Interviewer: What chemical problem does this site pose?

Designer: The target, a rubrerythrin diiron-binding domain-containing protein from Planctomycetota, offers a helical surface where apolar side chains lie among charged ones, next to a loop. A binder has to cover the greasy parts without stranding a charge away from water or a partner. Every structure and ranking here comes from a computed prediction, and none is a laboratory measurement.

Interviewer: The target sequence is: MPTHDSRPRAEDRPDAAQPLPDAAHGRGSDKLLAIGAYGETVAAYRYLVLAEKASREDHRRAFADMADEEQGHKQRLQKLLAELYPQADFVLTPEDKERVVTGPRVIDVRNEASVAAAMQMILDTERKTAAFYAEHARQMPTAALRALFRELAEEGAEHYQRLREIARDLGMSDS

The starting design, a 64-residue minibinder, is: MLIINLMGAKITLDQDGKKVKIKAEKDGKIKEQEIEIKNPDELLKEVFEDHMEVIVDIIFDALS

How do they meet?

Designer: The binder's helix, including residues 48 to 60, lies against the target's helices and reaches its loop at R105 and V106. The binder's first strand and the loop after it contribute L6 and M7.

Interviewer: The first step combines F48L and E49I in the binder's helix. What happens?

Designer: The pair ranks far lower than the start. Originally, F48 rests against target Y45 and V106, while E49 forms salt bridges with target K97 and R105 and a backbone hydrogen bond with Y38. With both ring and charge gone, the binder cannot be placed reliably, and the two effects cannot be separated here.

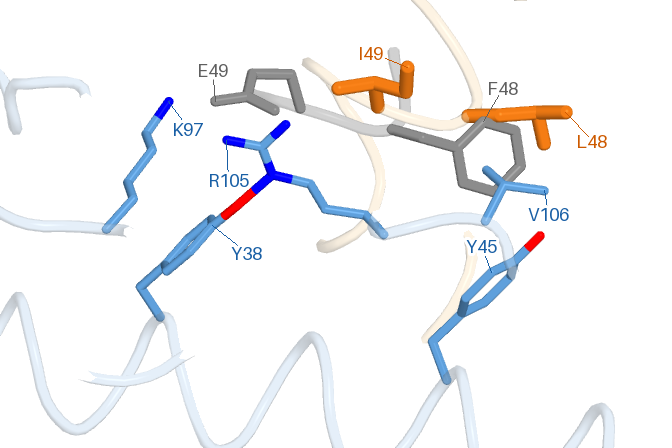
E49I and F48L near target Y38, Y45, K97, R105 and V106, with old side chains gray, new ones orange and target residues blue. Throughout, dashed lines are the polar contacts of just the one model drawn; the text goes by what most predictions agree on, which may be fewer bonds.

Interviewer: And M52K, one turn along?

Designer: It ranks much lower. Methionine nestles among target T41, V42, Y45 and R105. Lysine makes no lasting contact, and the binder docks differently. A positive charge probably suits neither the apolar surroundings nor the neighbouring arginine.

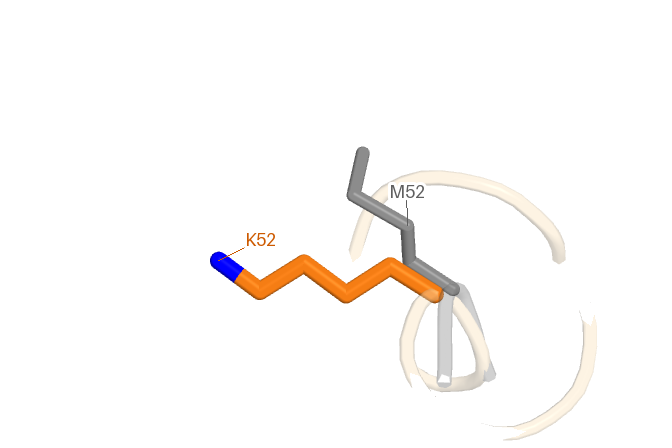
M52K, with the old binder laid onto the new pose and no target residue close enough to draw.

Interviewer: What about F48W?

Designer: The ranking stays about level, so the start remains the best design so far. Tryptophan keeps target Y45 and V106 and also reaches R105, but binder E49 loses its R105 salt bridge and Y38 hydrogen bond. With small exchanges farther along the helix, gains and losses seem to cancel.

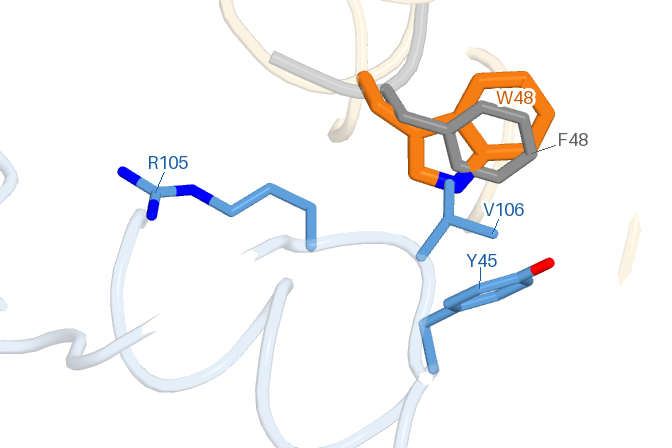
F48W beside target Y45, R105 and V106.

Interviewer: Next come L6Y in the strand and M7F in the adjoining loop.

Designer: Together they rank far lower. Binder L6 fits against target Y45, L48, V49 and E52, whereas tyrosine retains only L48. Binder M7 touches target A51 and makes a backbone hydrogen bond with E52, while phenylalanine instead meets target R60 and A64. The rings may be too bulky, though either could be responsible.

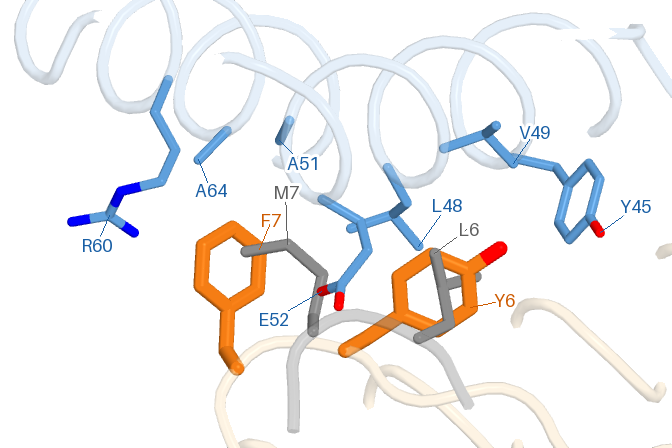
L6Y and M7F with target Y45, L48, V49, A51, E52, R60 and A64.

Interviewer: How does E49K do?

Designer: Far lower, with no dependable placement. The mutation replaces the acidic partner of target K97 and R105 with another positive charge, so repulsion is a likely cause.

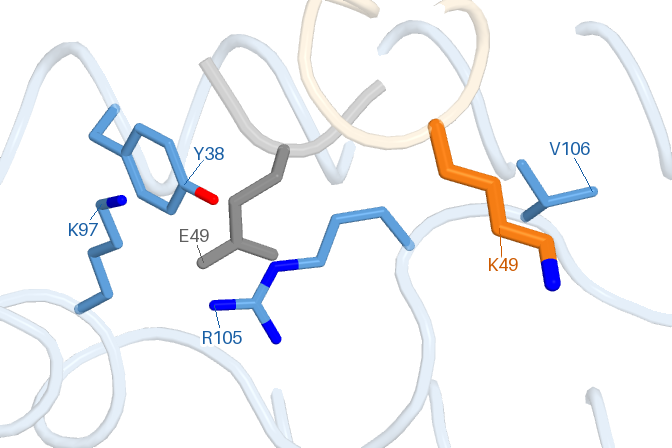
E49K laid onto the earlier pose, near target Y38, K97, R105 and V106.

Interviewer: And E49D?

Designer: That ranks about the same and is not carried forward. The shorter aspartate gives up glutamate's salt bridges but has backbone hydrogen bonds with target Y38 and K97. A negative charge near this basic patch may matter more than any particular pairing.

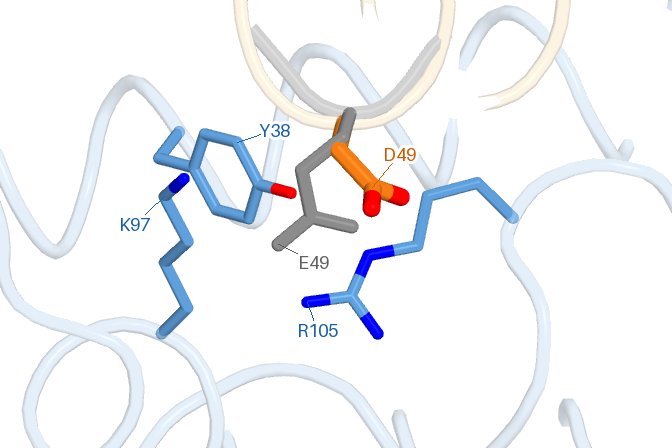
E49D with target Y38, K97 and R105.

Interviewer: Toward the end of the helix, what does F60R do?

Designer: It sends the design much lower. Phenylalanine lies across target L48, A67, D68 and Q71. Arginine forms a salt bridge with D68 and still touches Q71, but leaves L48 and A67, and binder M52 and I59 lose contacts too. An exposed salt bridge apparently cannot repay the lost apolar burial.

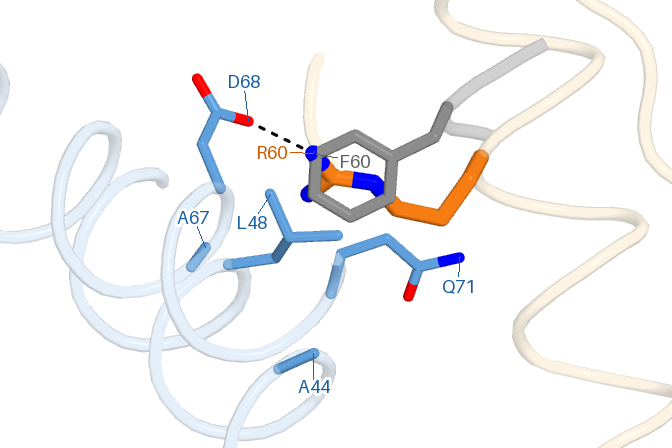
F60R among target A44, L48, A67, D68 and Q71.

Interviewer: What about I55R, in the middle of the helix?

Designer: This also ranks far lower. Isoleucine leans on target Y45, and with arginine the docking becomes uncertain. Arginine can stack on aromatic rings, but here a compact hydrophobic side chain seems to fit better.

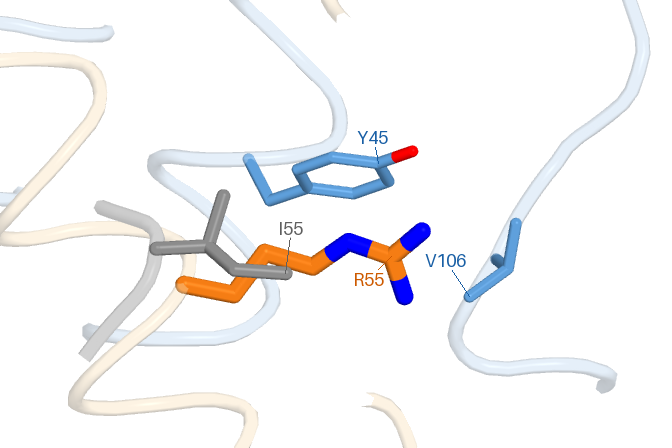
I55R near target Y45 and V106.

Interviewer: Now F48L by itself?

Designer: It ranks far lower even alone. Leucine still touches target Y45 and V106, although binder E49 loses its salt bridge with R105. F48W loses that bridge without a penalty, so the contacts hardly explain the drop. A broad aromatic face may be what counts.

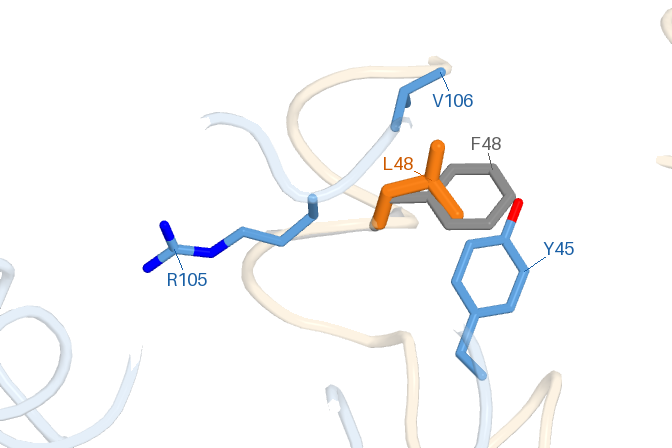
F48L beside target Y45, R105 and V106.

Interviewer: The next step pairs E49W with F60W.

Designer: The result ranks far lower, and no convincing complex emerges. Binder position 49 loses its acid near target K97 and R105, while position 60 must fit a larger ring by target L48 and A67. This does not tell us how F60W would fare alone.

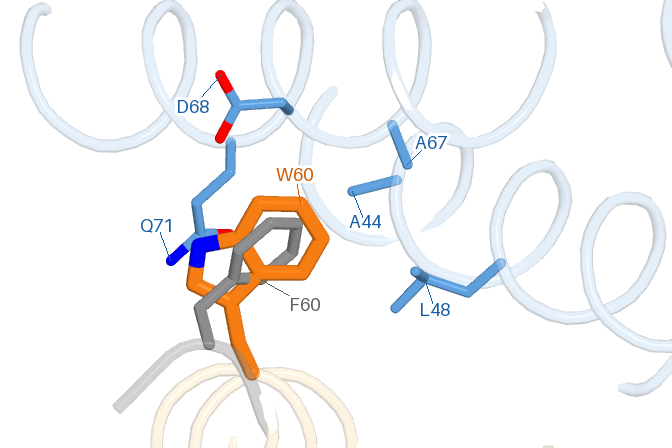
F60W with target A44, L48, A67, D68 and Q71.

Interviewer: And F60N?

Designer: Much lower, again without a trustworthy pose. Asparagine is small and polar, so it probably cannot cover target L48 and A67 as phenylalanine does. The starting sequence is still the best design so far.

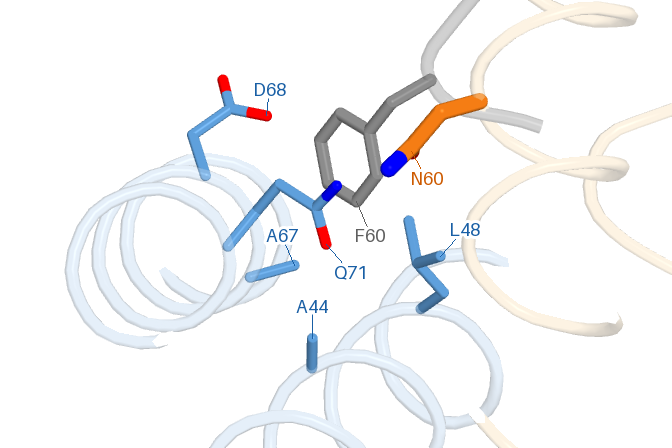
F60N with target A44, L48, A67, D68 and Q71.

Interviewer: What comes of K38D, in a binder loop?

Designer: It ranks higher and becomes the best design so far. Neither lysine nor aspartate contacts the target consistently. Elsewhere, binder F60 gains target A44 and loses D68, binder L63 replaces I59 against target L48, and binder E49 loses its R105 salt bridge. Similar shifts accompany F48W without benefit, so the cause is unclear. An effect on the binder's own fold or overall charge is possible.

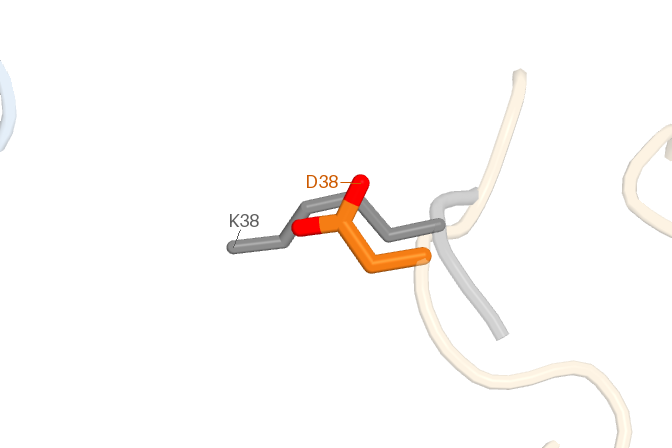
K38D, with no target residue close enough to draw.

Interviewer: With K38D in place, how does F60R fare?

Designer: Once more it ranks far lower. Arginine pairs with target D68 and keeps Q71, but abandons the ring's contacts with A44, L48 and A67. Binder E49 also loses a backbone hydrogen bond with target K97. The repeat supports a preference for apolar coverage here.

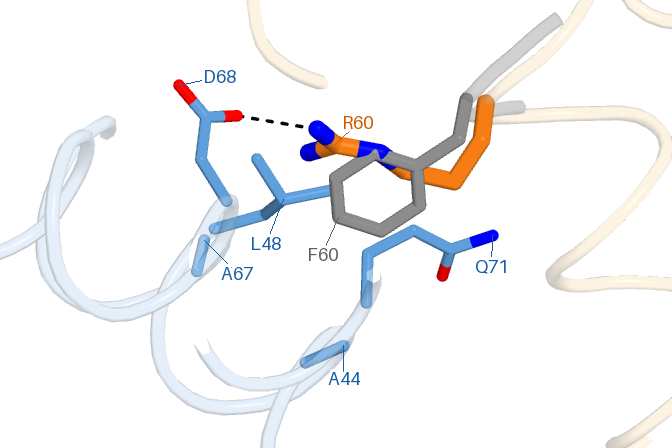
F60R in the K38D design, among target A44, L48, A67, D68 and Q71.

Interviewer: What about M7F together with F60K?

Designer: They rank far below the best design so far. Binder M7 normally meets target A51, E52 and R60, and binder F60 covers the patch around target A44 and L48. After the mutations, the binder's position is unresolved. Losing the ring at 60 could suffice, but M7F may contribute.

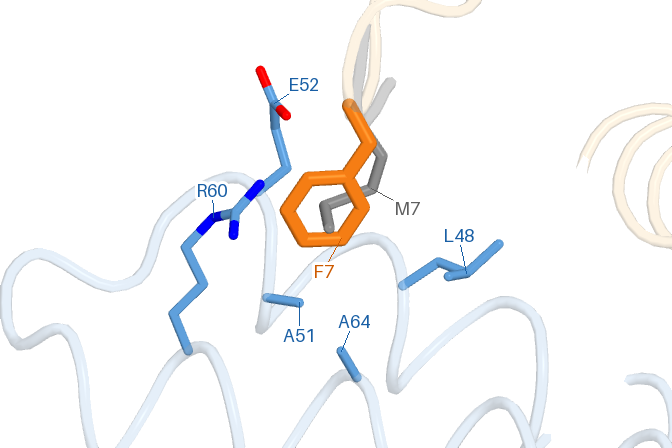
M7F laid onto the earlier pose, near target L48, A51, E52, R60 and A64.

Interviewer: Then L43N, in a binder loop, with E53L in the helix?

Designer: This combination ranks higher, and both join K38D in the best design so far. Position 43 stays clear of the target. At 53, glutamate touches target T41 and hydrogen-bonds to Q78, while leucine trades that bond for a wider apolar fit against A37, T41 and K74, whose side chain is largely hydrocarbon. Binder K45 and E49 gain contact with target V106, and E49 exchanges its backbone hydrogen bond with K97 for one to the V106 backbone. Better packing is plausible, but neither mutation is tested alone.

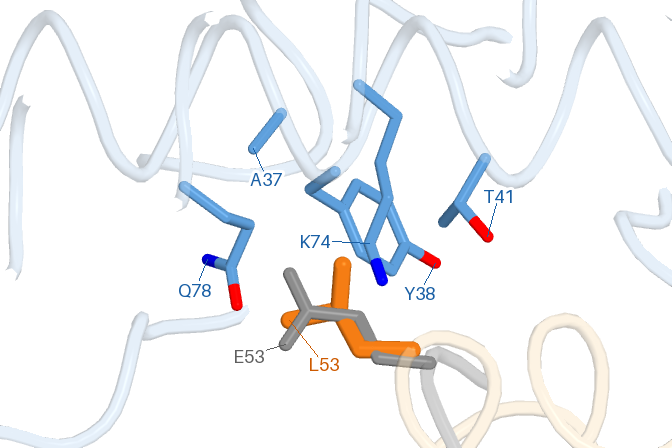
E53L with target A37, Y38, T41, K74 and Q78.

Interviewer: On that design, what does E49S do?

Designer: The ranking falls far lower. Glutamate now lies along target R105 and V106, hydrogen-bonding to their backbone. Serine only grazes target E135 as the binder shifts, and binder K45 and L53 lose contacts. Given aspartate's earlier showing, the missing carboxylate probably matters more than length alone.

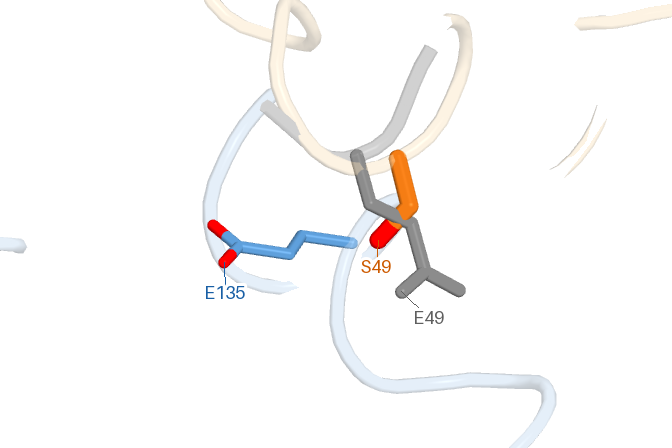
E49S near target E135, with the old binder laid onto the new pose.

Interviewer: And L6M with F48A?

Designer: Much lower. Methionine keeps leucine's contacts with target Y45, L48 and V49 but misses E52. Alanine loses target Y45 and scarcely reaches V106, while binder E49 loses its hydrogen bond to V106 and L53 leaves target A37. F48L makes the missing ring a suspect, although L6M's share is unknown.

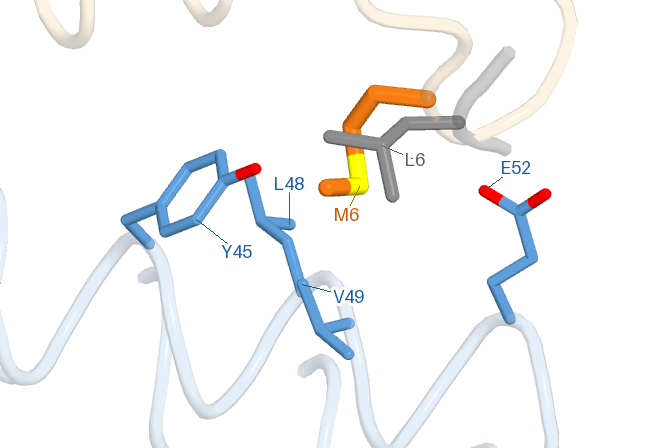
L6M with target Y45, L48, V49 and E52.

Interviewer: What about I4Q and L6F, both in the strand?

Designer: These rank far lower too. Binder I4 only brushes target Y45, and glutamine loses even that. Phenylalanine leaves leucine's site around target L48 and V49, ending up faintly touching A134, R150 and E154 in a different docking arrangement. The ring may not fit, or glutamine may disturb the binder's fold.

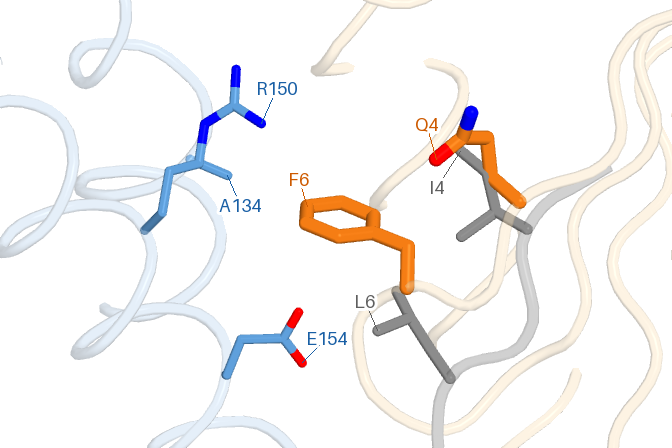
I4Q and L6F with target A134, R150 and E154, the old binder laid onto the new pose.

Interviewer: And F60V with L63I, at the end of the helix?

Designer: They rank far lower, with no reliable pose. Both original residues touch target L48, and F60 also spans A44, A67 and Q71. Valine is apolar but has less reach, and both replacements branch near the backbone, which helices tend to disfavor. Either effect could be at work.

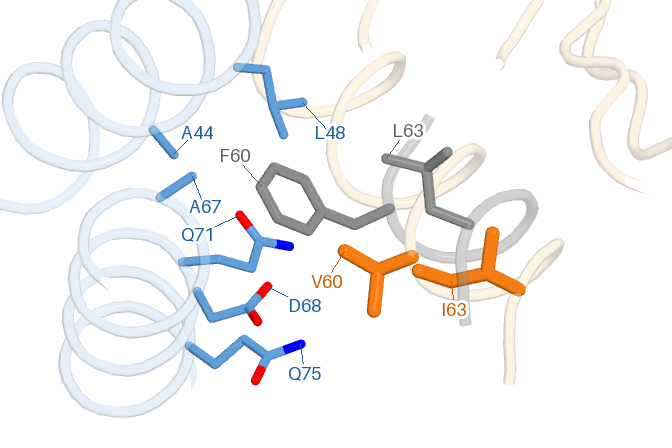
F60V and L63I laid onto the earlier pose, near target A44, L48, A67, D68, Q71 and Q75.

Interviewer: Which design comes out best overall?

Designer: The one carrying K38D, L43N and E53L. It ranks far higher than the start, and its interface is predicted with confidence. Its sequence is: MLIINLMGAKITLDQDGKKVKIKAEKDGKIKEQEIEIDNPDENLKEVFEDHMLVIVDIIFDALS

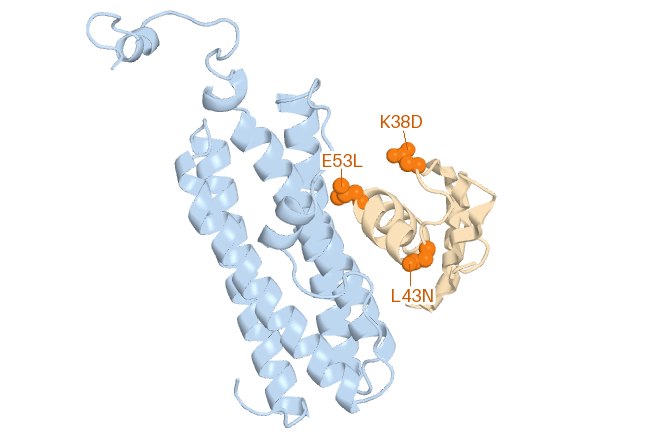
The final complex, with the target pale blue, the binder pale orange and the changed side chains as orange spheres.

Interviewer: So what does this target want from a binder?

Designer: The predictions favor a continuous apolar face over target Y45 and L48. On the binder, that means an aromatic ring at 48, methionine at 52, a compact hydrophobic residue at 55 and phenylalanine at 60, with V56, I59 and L63 filling in. Binder L6 and M7 cover the edge, and L53 extends the face toward target A37, though the evidence for these comes from paired mutations.

They also favor an acid at binder position 49, beside the target's R105 and V106 loop. Binder D57 pairs with target Q71 and K74, but its importance is untested. The changes to avoid are positive charges at binder positions 49, 52, 55 and 60, smaller side chains at 48 and 60, and, more tentatively, aromatic rings at 6 and 7.